Seventeen small changes to a two-helix binder for a phage head protein

The target is the head decoration protein from Alphaproteobacteria; the sequence shown may be one domain of it.

Target sequence: MSTMTERARDLEVVLSEANGYRSRDTITIAAGAGDLDAGTVLGQVSSSKEYVPADPDAVDGSEVAAAVLLYRTDASVNSAKAVALVRDAEVKKPVLIFGAGFTTDELKTTAQLQLINIGIIPR

Starting binder: SYEELEEFYERWERRERELERKVRDHFSNMGPDSKGYHKELAKLEKEYKEVQAMLEELRRREEELERQQ

Predicted complex (target, then binder):
């Protein structure tokens, strides 16, 4: 009984995904990115290939939504390996988490279209 | 009725798939510096919100019919 509660919270964002978990990848969350909740929308820094919370004001590549975090991951001090959706999945729209830079509904909508572009469909 | 809901689901699911294709085409064909990029993006965002609102309404109506059983 106890494992069902924890599993549901950690994977709450996933609605459906490609066979064999091909929608998932192991990524590196950059050092200092914070203690991130499952469901966080991530962007990838082009130079390092590391992920941080997507930031629409960034100019380093992380302004483009590129993944959705599947498990709570603490990278507040050190970088961390994490599992994220990076392609071909459906996610529950209400449980997506947008960082502080998403100050308008339009910014959040743009990020959702960016996810659609890589095959991650918010529903 | 269930028959009416099924017809609406089919129509809006088709619109959703068409929108997904339009979104991919937009990002493939236009960069942020391209003429008309922001105008086309705003159009897609409006259409996205319309499709999502209708799909949410259909889910709510389906739940209502199930509750009445």
């Amino acid at each position: 009984m106890s494992t069902m509660t924890e599993r549901a919270r950690d994977l709450e964002v996933v609605l459906s995904e490609a066979n064999g978990y091909r929608s998932r990848d192991t990524i590196t969350i950059a050092a200092g990115a914070g203690d991130l909740d499952a469901g966080t929308v991530l962007g990838q820094v082009s130079s390092s290939k590391e992920y941080v919370p997507a930031d629409p004001d960034a100019v380093d590549g992380s302004e483009v939504a590129a993944a959705v975090l599947l498990y709570r991951t603490d990278a507040s001090v050190n970088s961390a390996k994490a599992v994220a959706l990076v392609r071909d999945a459906e996610v529950k729209k209400p449980v997506l988490i947008f960082g502080a830079g998403f100050t308008t509904d339009e910014l959040k909508t743009t990020a959702q279209l960016q996810l659609i572009n890589i095959g991650i469909i918010p529903r | 009725s269930y028959e009416e809901l099924e017809e609406f689901y089919e129509r809006w699911e088709r619109r959703e798939r068409e929108l997904e294709r339009k979104v991919r085409d937009h990002f493939s064909n236009m960069g942020p510096d391209s003429k008309g990029y922001h105008k086309e993006l705003a159009k897609l965002e409006k259409e996205y919100k319309e499709v999502q609102a209708m799909l949410e309404e259909l889910r709510r109506r389906e739940e209502e019919l199930e509750r009445q059983q």

Every structure and every verdict on binding below comes from computation; nothing here was measured in the lab.

The first candidate carried V23W. V23 sits on the binder's first helix, where its small, greasy side chain packed against the target's L113 and I116. With V23W, the predicted association of this binder with the target seemed to deteriorate sharply, and the starting design remained the incumbent. The model did not settle on a reliable placement for W23, so there are no new contacts to read. A likely reason is size: tryptophan is far bulkier than valine, and the space that held V23 may not have had room for it.

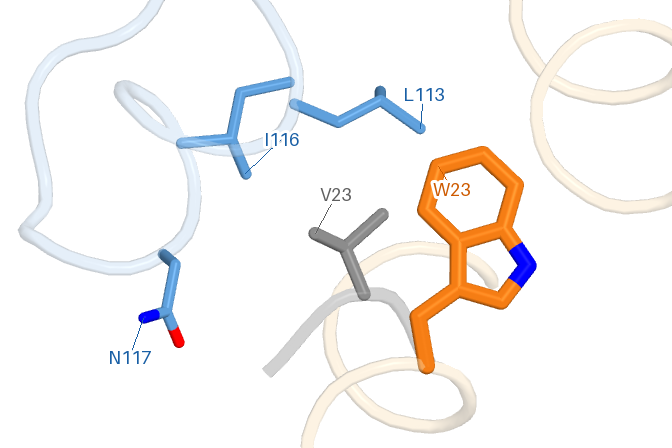
V23W, with the old side chain in gray, the new one in orange and the target's L113, I116 and N117 in blue; the variant is laid onto the earlier design's pose. Each close-up shows one of several predicted models, with close polar atoms joined by dashes; the description keeps to bonds found in a majority of the models.

The next candidate joined two replacements on the binder's second helix, L44Y/E45R. L44 had only grazed the target's L113, while E45 packed on T109, T110 and L113 and hydrogen-bonded to T110. Our calculations indicated that L44Y/E45R disfavored complex formation with the target, so the incumbent stayed. Y44 now packed on L113, and R45 kept its old contacts while adding the target's E106. Elsewhere, though, the binder's F27 lost its packing on L113 and Q114, and Y48 lost Q112. Those losses may have outweighed the gains, but the pair can't say which replacement was responsible.

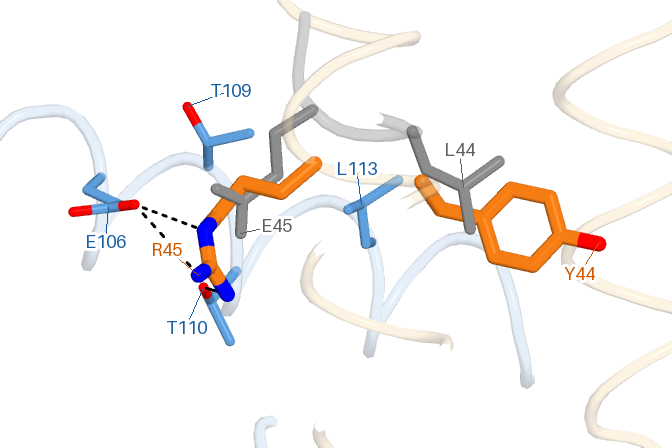
L44Y/E45R beside the target's E106, T109, T110 and L113.

Then came E20G, on the first helix. E20 did two jobs in the incumbent: it packed against the target's I116 and I121, and its negative charge formed a salt bridge with R123. When E20G was introduced, the modelled complex with the target was much weaker, and the candidate was dropped. G20 had no dependable modelled position at the interface. Glycine has no side chain beyond a hydrogen, so it could supply neither the packing nor the charge, which probably accounts for much of the drop.

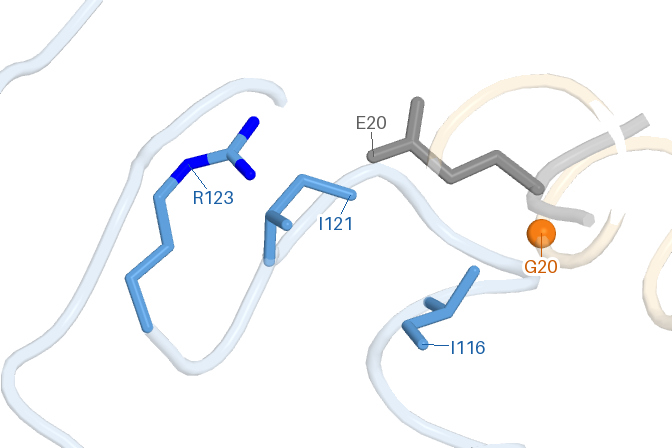
E20G near the target's I116, I121 and R123, with the variant laid onto the earlier design's pose.

K49N followed, on the second helix. K49 had made a salt bridge with the target's D105. Comment attached to K49N: seems to hurt predicted binding. The incumbent held its place. N49 came only lightly near T109, and the link to D105 was gone. Asparagine is shorter than lysine and carries no charge, so the likely cost was the lost attraction to an acidic residue.

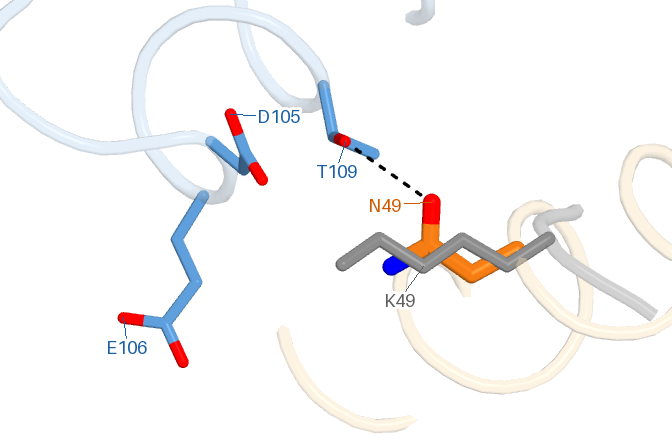
K49N near the target's D105, E106 and T109.

H26F changed a first-helix residue that had no steady contact with the target. Under H26F, predicted binding to the target was better, and this candidate became the new incumbent. Oddly, F26 had no steady contact with the target either. The contacts therefore don't explain the gain, and it would be a guess to say more than that the benefit must be indirect.

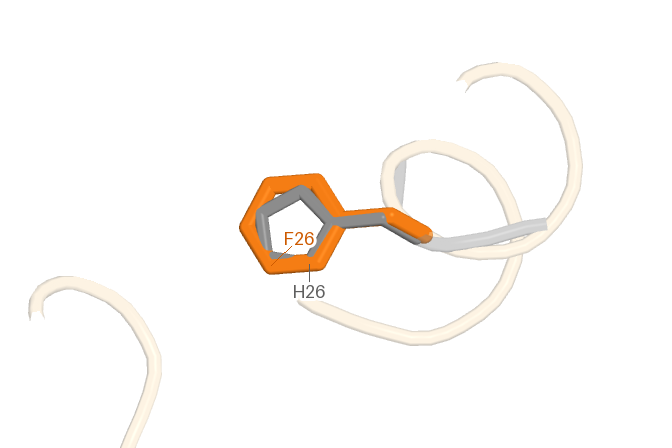
H26F, at a position where no target residue is close enough to be drawn.

Building on H26F, the next candidate tested F27K. F27, one residue further along the first helix, laid its aromatic ring against the target's L113, Q114 and N117. Honestly, the F27K mutant looked like a large step backward in the predictions, and it was not kept. K27 had no trustworthy modelled placement. The plausible problem is chemical: lysine swaps a greasy ring for a flexible, charged chain, a poor partner for a leucine such as L113.

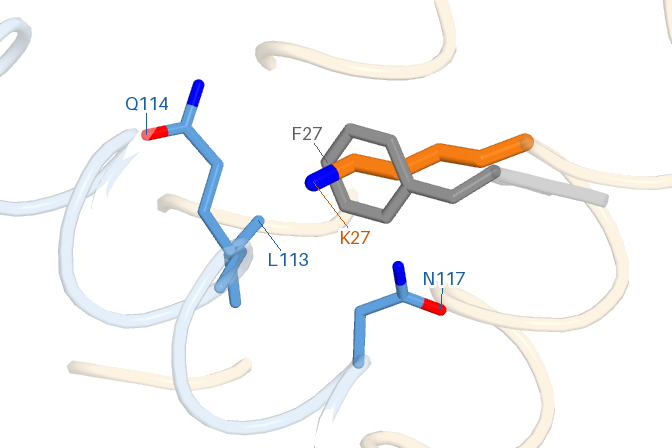
F27K near the target's L113, Q114 and N117, with the variant laid onto the earlier design's pose.

L44F returned to the second helix, where L44 made only slight contact with the target's L113. With L44F, the predicted association of this binder with the target seemed to deteriorate, and the incumbent was unchanged. F44 still made no more than slight contact with L113. Its neighbors fared worse: the binder's E45 lost a hydrogen bond to the backbone of T110 and its packing on L113, and Y48 lost T109. The larger ring may have nudged those neighbors out of place.

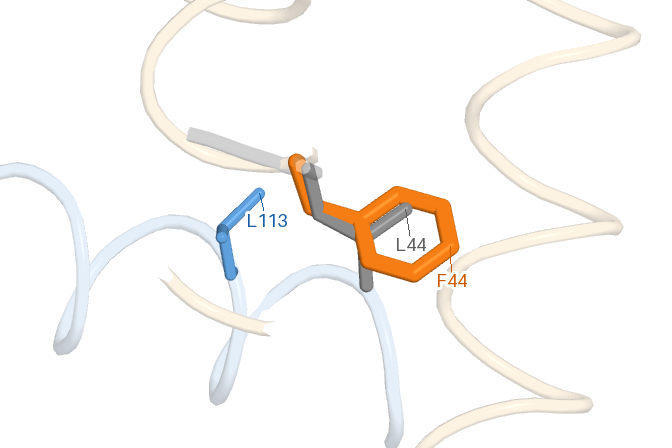
L44F and the target's L113.

The next candidate trimmed or reshaped two first-helix residues at once, V23L/F27L. V23 packed on the target's L113 and I116, and F27 on L113, Q114 and N117. Our calculations indicated that V23L/F27L strongly disfavored complex formation with the target, and the incumbent survived. Neither leucine was placed with any confidence. Both replacements kept the surface greasy, so hydrophobic character alone was evidently not enough; shape, or the missing aromatic ring, may matter. The two effects can't be separated here.

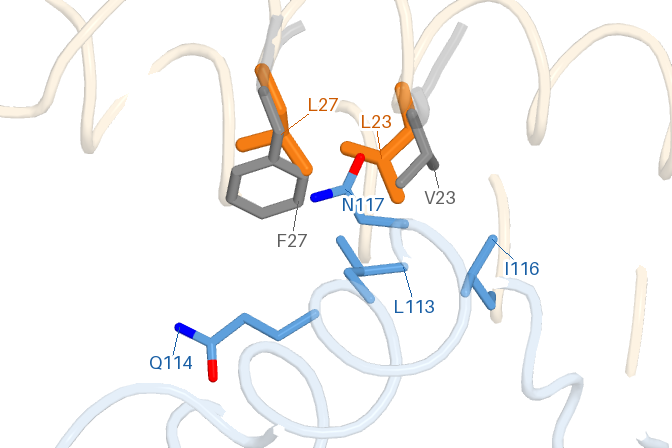
V23L/F27L near the target's L113, Q114, I116 and N117, with the variant laid onto the earlier design's pose.

F27T tried a small, partly polar side chain in place of the same phenylalanine, which still packed on the target's L113, Q114 and N117. When F27T was introduced, the modelled complex with the target was far weaker, and the candidate was set aside. T27 had no reliable pose. Threonine is much smaller than phenylalanine and has no ring, so it probably left much of that packing surface uncovered.

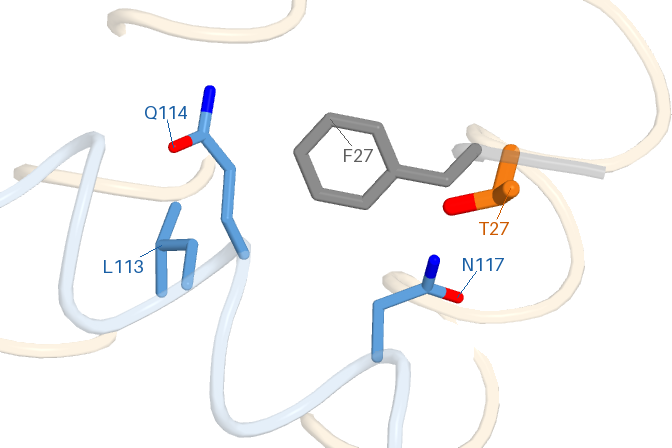
F27T near the target's L113, Q114 and N117, with the variant laid onto the earlier design's pose.

L41T moved to the second helix. L41 made light contact with the target's T110 and L113. Comment attached to L41T: seems to hurt predicted binding badly. The incumbent stayed. The model offered no firm position for T41. Threonine is smaller and more polar than leucine, which would weaken greasy packing, but such light contacts don't fully explain so large a drop.

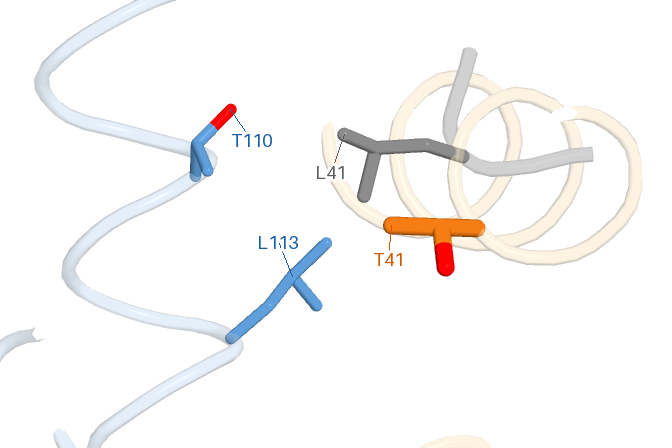
L41T near the target's T110 and L113.

R24H came next, on the first helix, where R24 packed against the target's N117. Under R24H, predicted binding to the target was better, and the candidate became the incumbent, now carrying H26F and R24H. H24 formed a hydrogen bond with N117. Around it, the binder's W12, E16 and L55 all gained packing on R123, while E45 lost its hydrogen bond to the T110 backbone and K49 its packing on T109. A polar ring suits a polar asparagine, though the shifts elsewhere may have contributed as much.

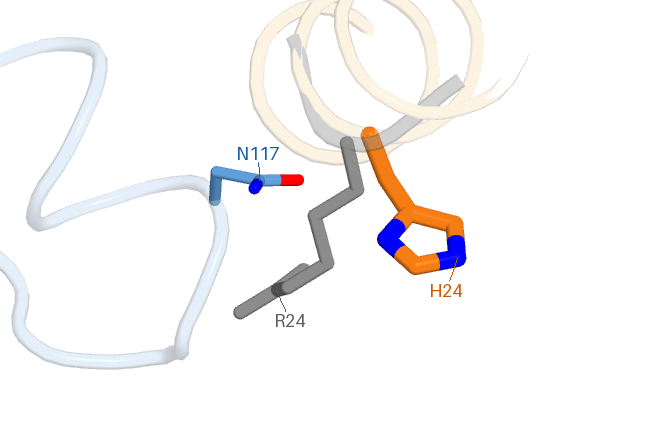
R24H and the target's N117, with the old binder laid onto the new pose.

The next candidate paired E20I on the first helix with E45R on the second. E20 packed on the target's I116 and I121 and bridged to R123; E45 packed on T109 and L113 and hydrogen-bonded to T110. Honestly, the E20I/E45R mutant looked like an improvement in the predictions, and it took over as the incumbent. I20 kept the packing on both isoleucines but gave up the salt bridge. R45 packed on E106 and T109 and kept a hydrogen bond to T110. The binder's H24 also gained a hydrogen bond to the I116 backbone and L41 packed on T110, while E16 lost its packing on R123. Isoleucine suits greasy neighbors, and arginine's positive charge suits E106, but the pair doesn't show which replacement helped.

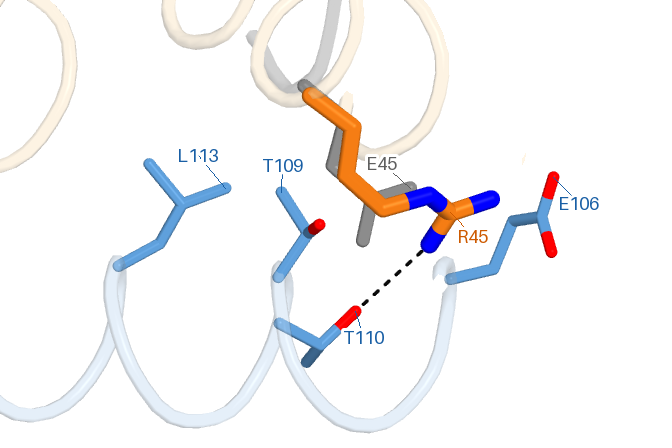
E45R, from the E20I/E45R pair, near the target's E106, T109, T110 and L113.

E16D made a conservative swap on the first helix, where E16 held a salt bridge with the target's R123. With E16D, the predicted association of this binder with the target seemed to hold, about level with the incumbent, which was retained. D16 made the same salt bridge. Aspartate is shorter but carries the same negative charge, which is probably what counts here.

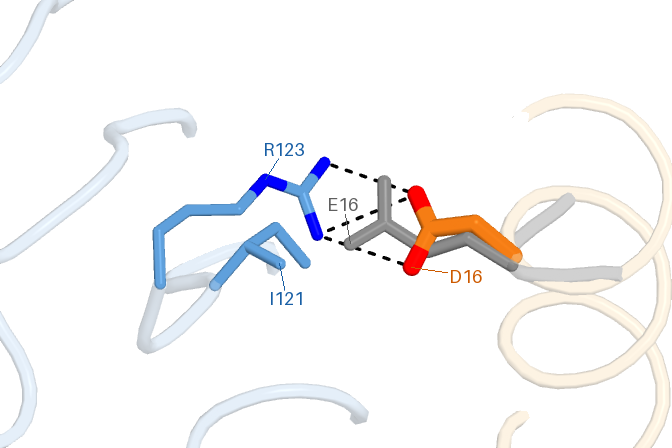
E16D near the target's I121 and R123.

V23H/Q52L altered both helices. V23 now packed on the target's L113, I116 and N117, and Q52, on the second helix, hydrogen-bonded to the backbone of P122. Our calculations indicated that V23H/Q52L strongly disfavored complex formation with the target, and the incumbent stayed. Neither new side chain had a dependable placement. Histidine is more polar than valine and so a doubtful match for L113 and I116, while leucine can't make Q52's side-chain hydrogen bond. This candidate alone can't divide the blame.

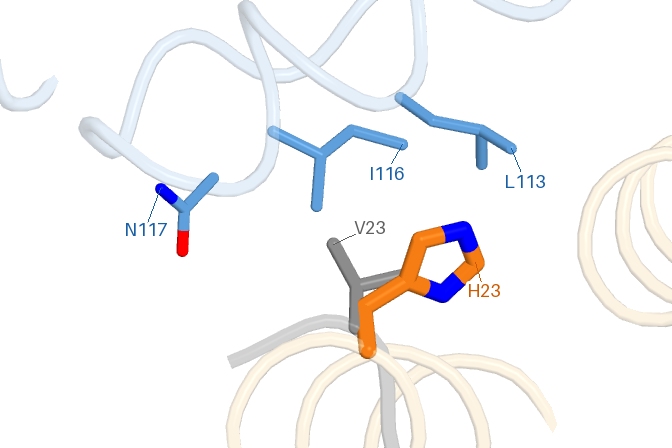
V23H, from the V23H/Q52L pair, near the target's L113, I116 and N117, with the variant laid onto the earlier design's pose.

F27W put a larger aromatic where F27 packed on the target's L113, Q114 and N117. When F27W was introduced, the modelled complex with the target was no different in strength, and the incumbent was kept. W27 touched the same three residues, and the binder's R45 gained packing on L113. Another broad, greasy ring could apparently do the same job.

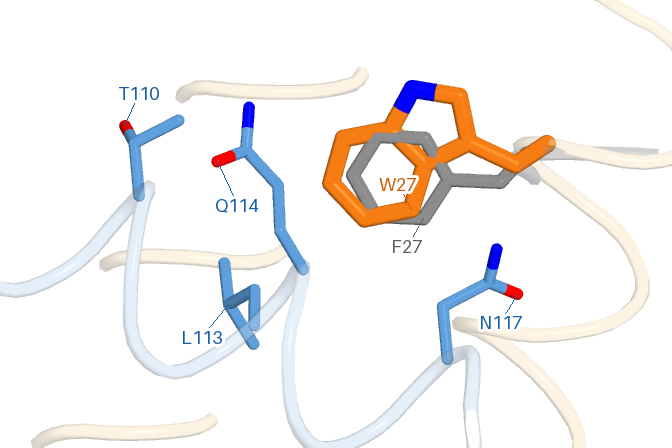
F27W near the target's T110, L113, Q114 and N117.

F27K/K49Y put lysine at position 27 again, this time with a second-helix change. F27 had the same three contacts as before, and K49 bridged to the target's D105. Comment attached to F27K/K49Y: seems to hurt predicted binding severely. The incumbent was untouched. Neither new residue was confidently placed. F27K had already done serious predicted damage alone in an earlier background, so it is a natural suspect; K49Y also removed a positive charge facing D105, and its share is unknown.

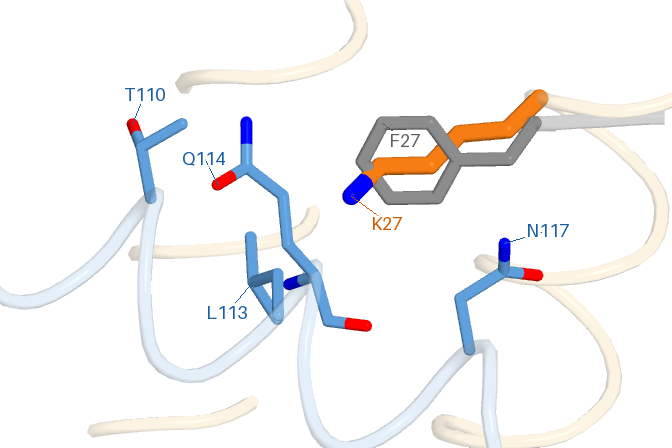
F27K, from the F27K/K49Y pair, near the target's T110, L113, Q114 and N117, with the variant laid onto the earlier design's pose.

F27Y/Q52L combined a third aromatic at position 27 with the leucine already seen at 52. F27 packed on the target's L113, Q114 and N117, and Q52 hydrogen-bonded to the P122 backbone. Under F27Y/Q52L, predicted binding to the target was unaffected, and the incumbent stayed. Y27 kept Q114 and N117 but not L113, while L52 swapped its hydrogen bond for packing on K93. Tyrosine keeps the aromatic ring, which may be why so little changed.

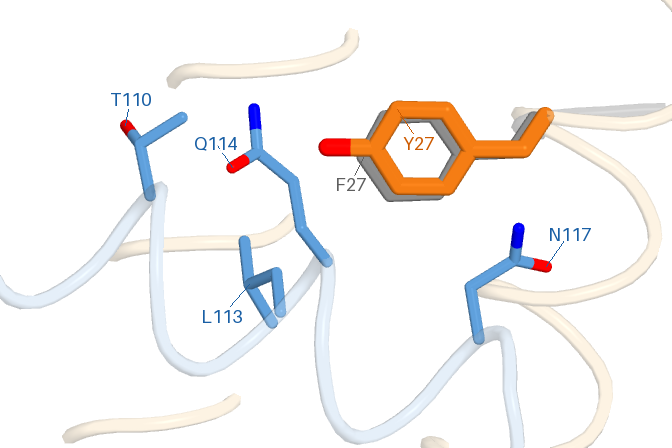
F27Y, from the F27Y/Q52L pair, near the target's T110, L113, Q114 and N117.

The best design overall was therefore the one carrying E20I, R24H, H26F and E45R, predicted to bind far better than the starting binder.

Final binder: SYEELEEFYERWERRERELIRKVHDFFSNMGPDSKGYHKELAKLRKEYKEVQAMLEELRRREEELERQQ

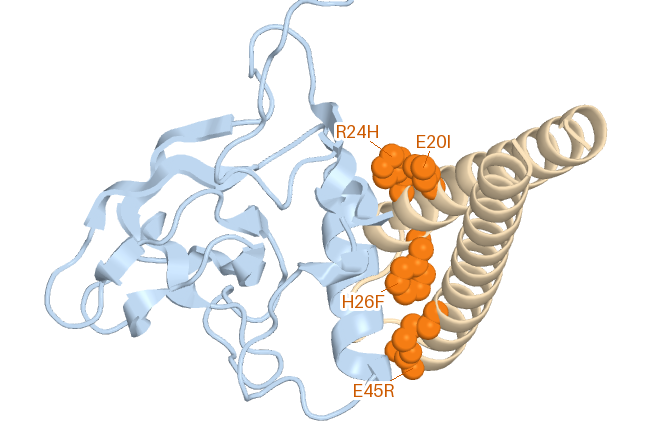
The whole final complex, with the target in pale blue, the binder in pale orange and the side chains that differ from the start as orange spheres.

What does this target want from a binder? The predictions favor a first helix that covers the target's L113, I116 and N117 closely. Position 27 calls for an aromatic: phenylalanine and tryptophan came out level, tyrosine did too alongside Q52L, and lysine and threonine were far worse. Position 23 is best left as valine; tryptophan failed there alone, and leucine and histidine failed in pairs. Position 20 needs a real side chain that can pack on I116 and I121. Glutamate served, isoleucine was part of a better pair, and glycine was poor.

Charge matters at the edges. An acid at 16 suits the target's R123, and lysine at 49 suits D105. Histidine at 24 suits N117. Arginine at 45 can reach E106, but it appeared in one losing pair and one winning pair, so its own value is open. On the second helix, keep leucine at 41 and 44; aromatics at 44 came with predicted losses, though tyrosine was tried only in a pair. Leucine at 52 looked tolerable beside F27Y, which makes V23H the likelier culprit in their shared failure. Phenylalanine at 26 helped for reasons the contacts don't reveal.

Above all, avoid replacing the central packing residues with side chains that are too small, too polar or charged, and don't assume that any greasy residue will do.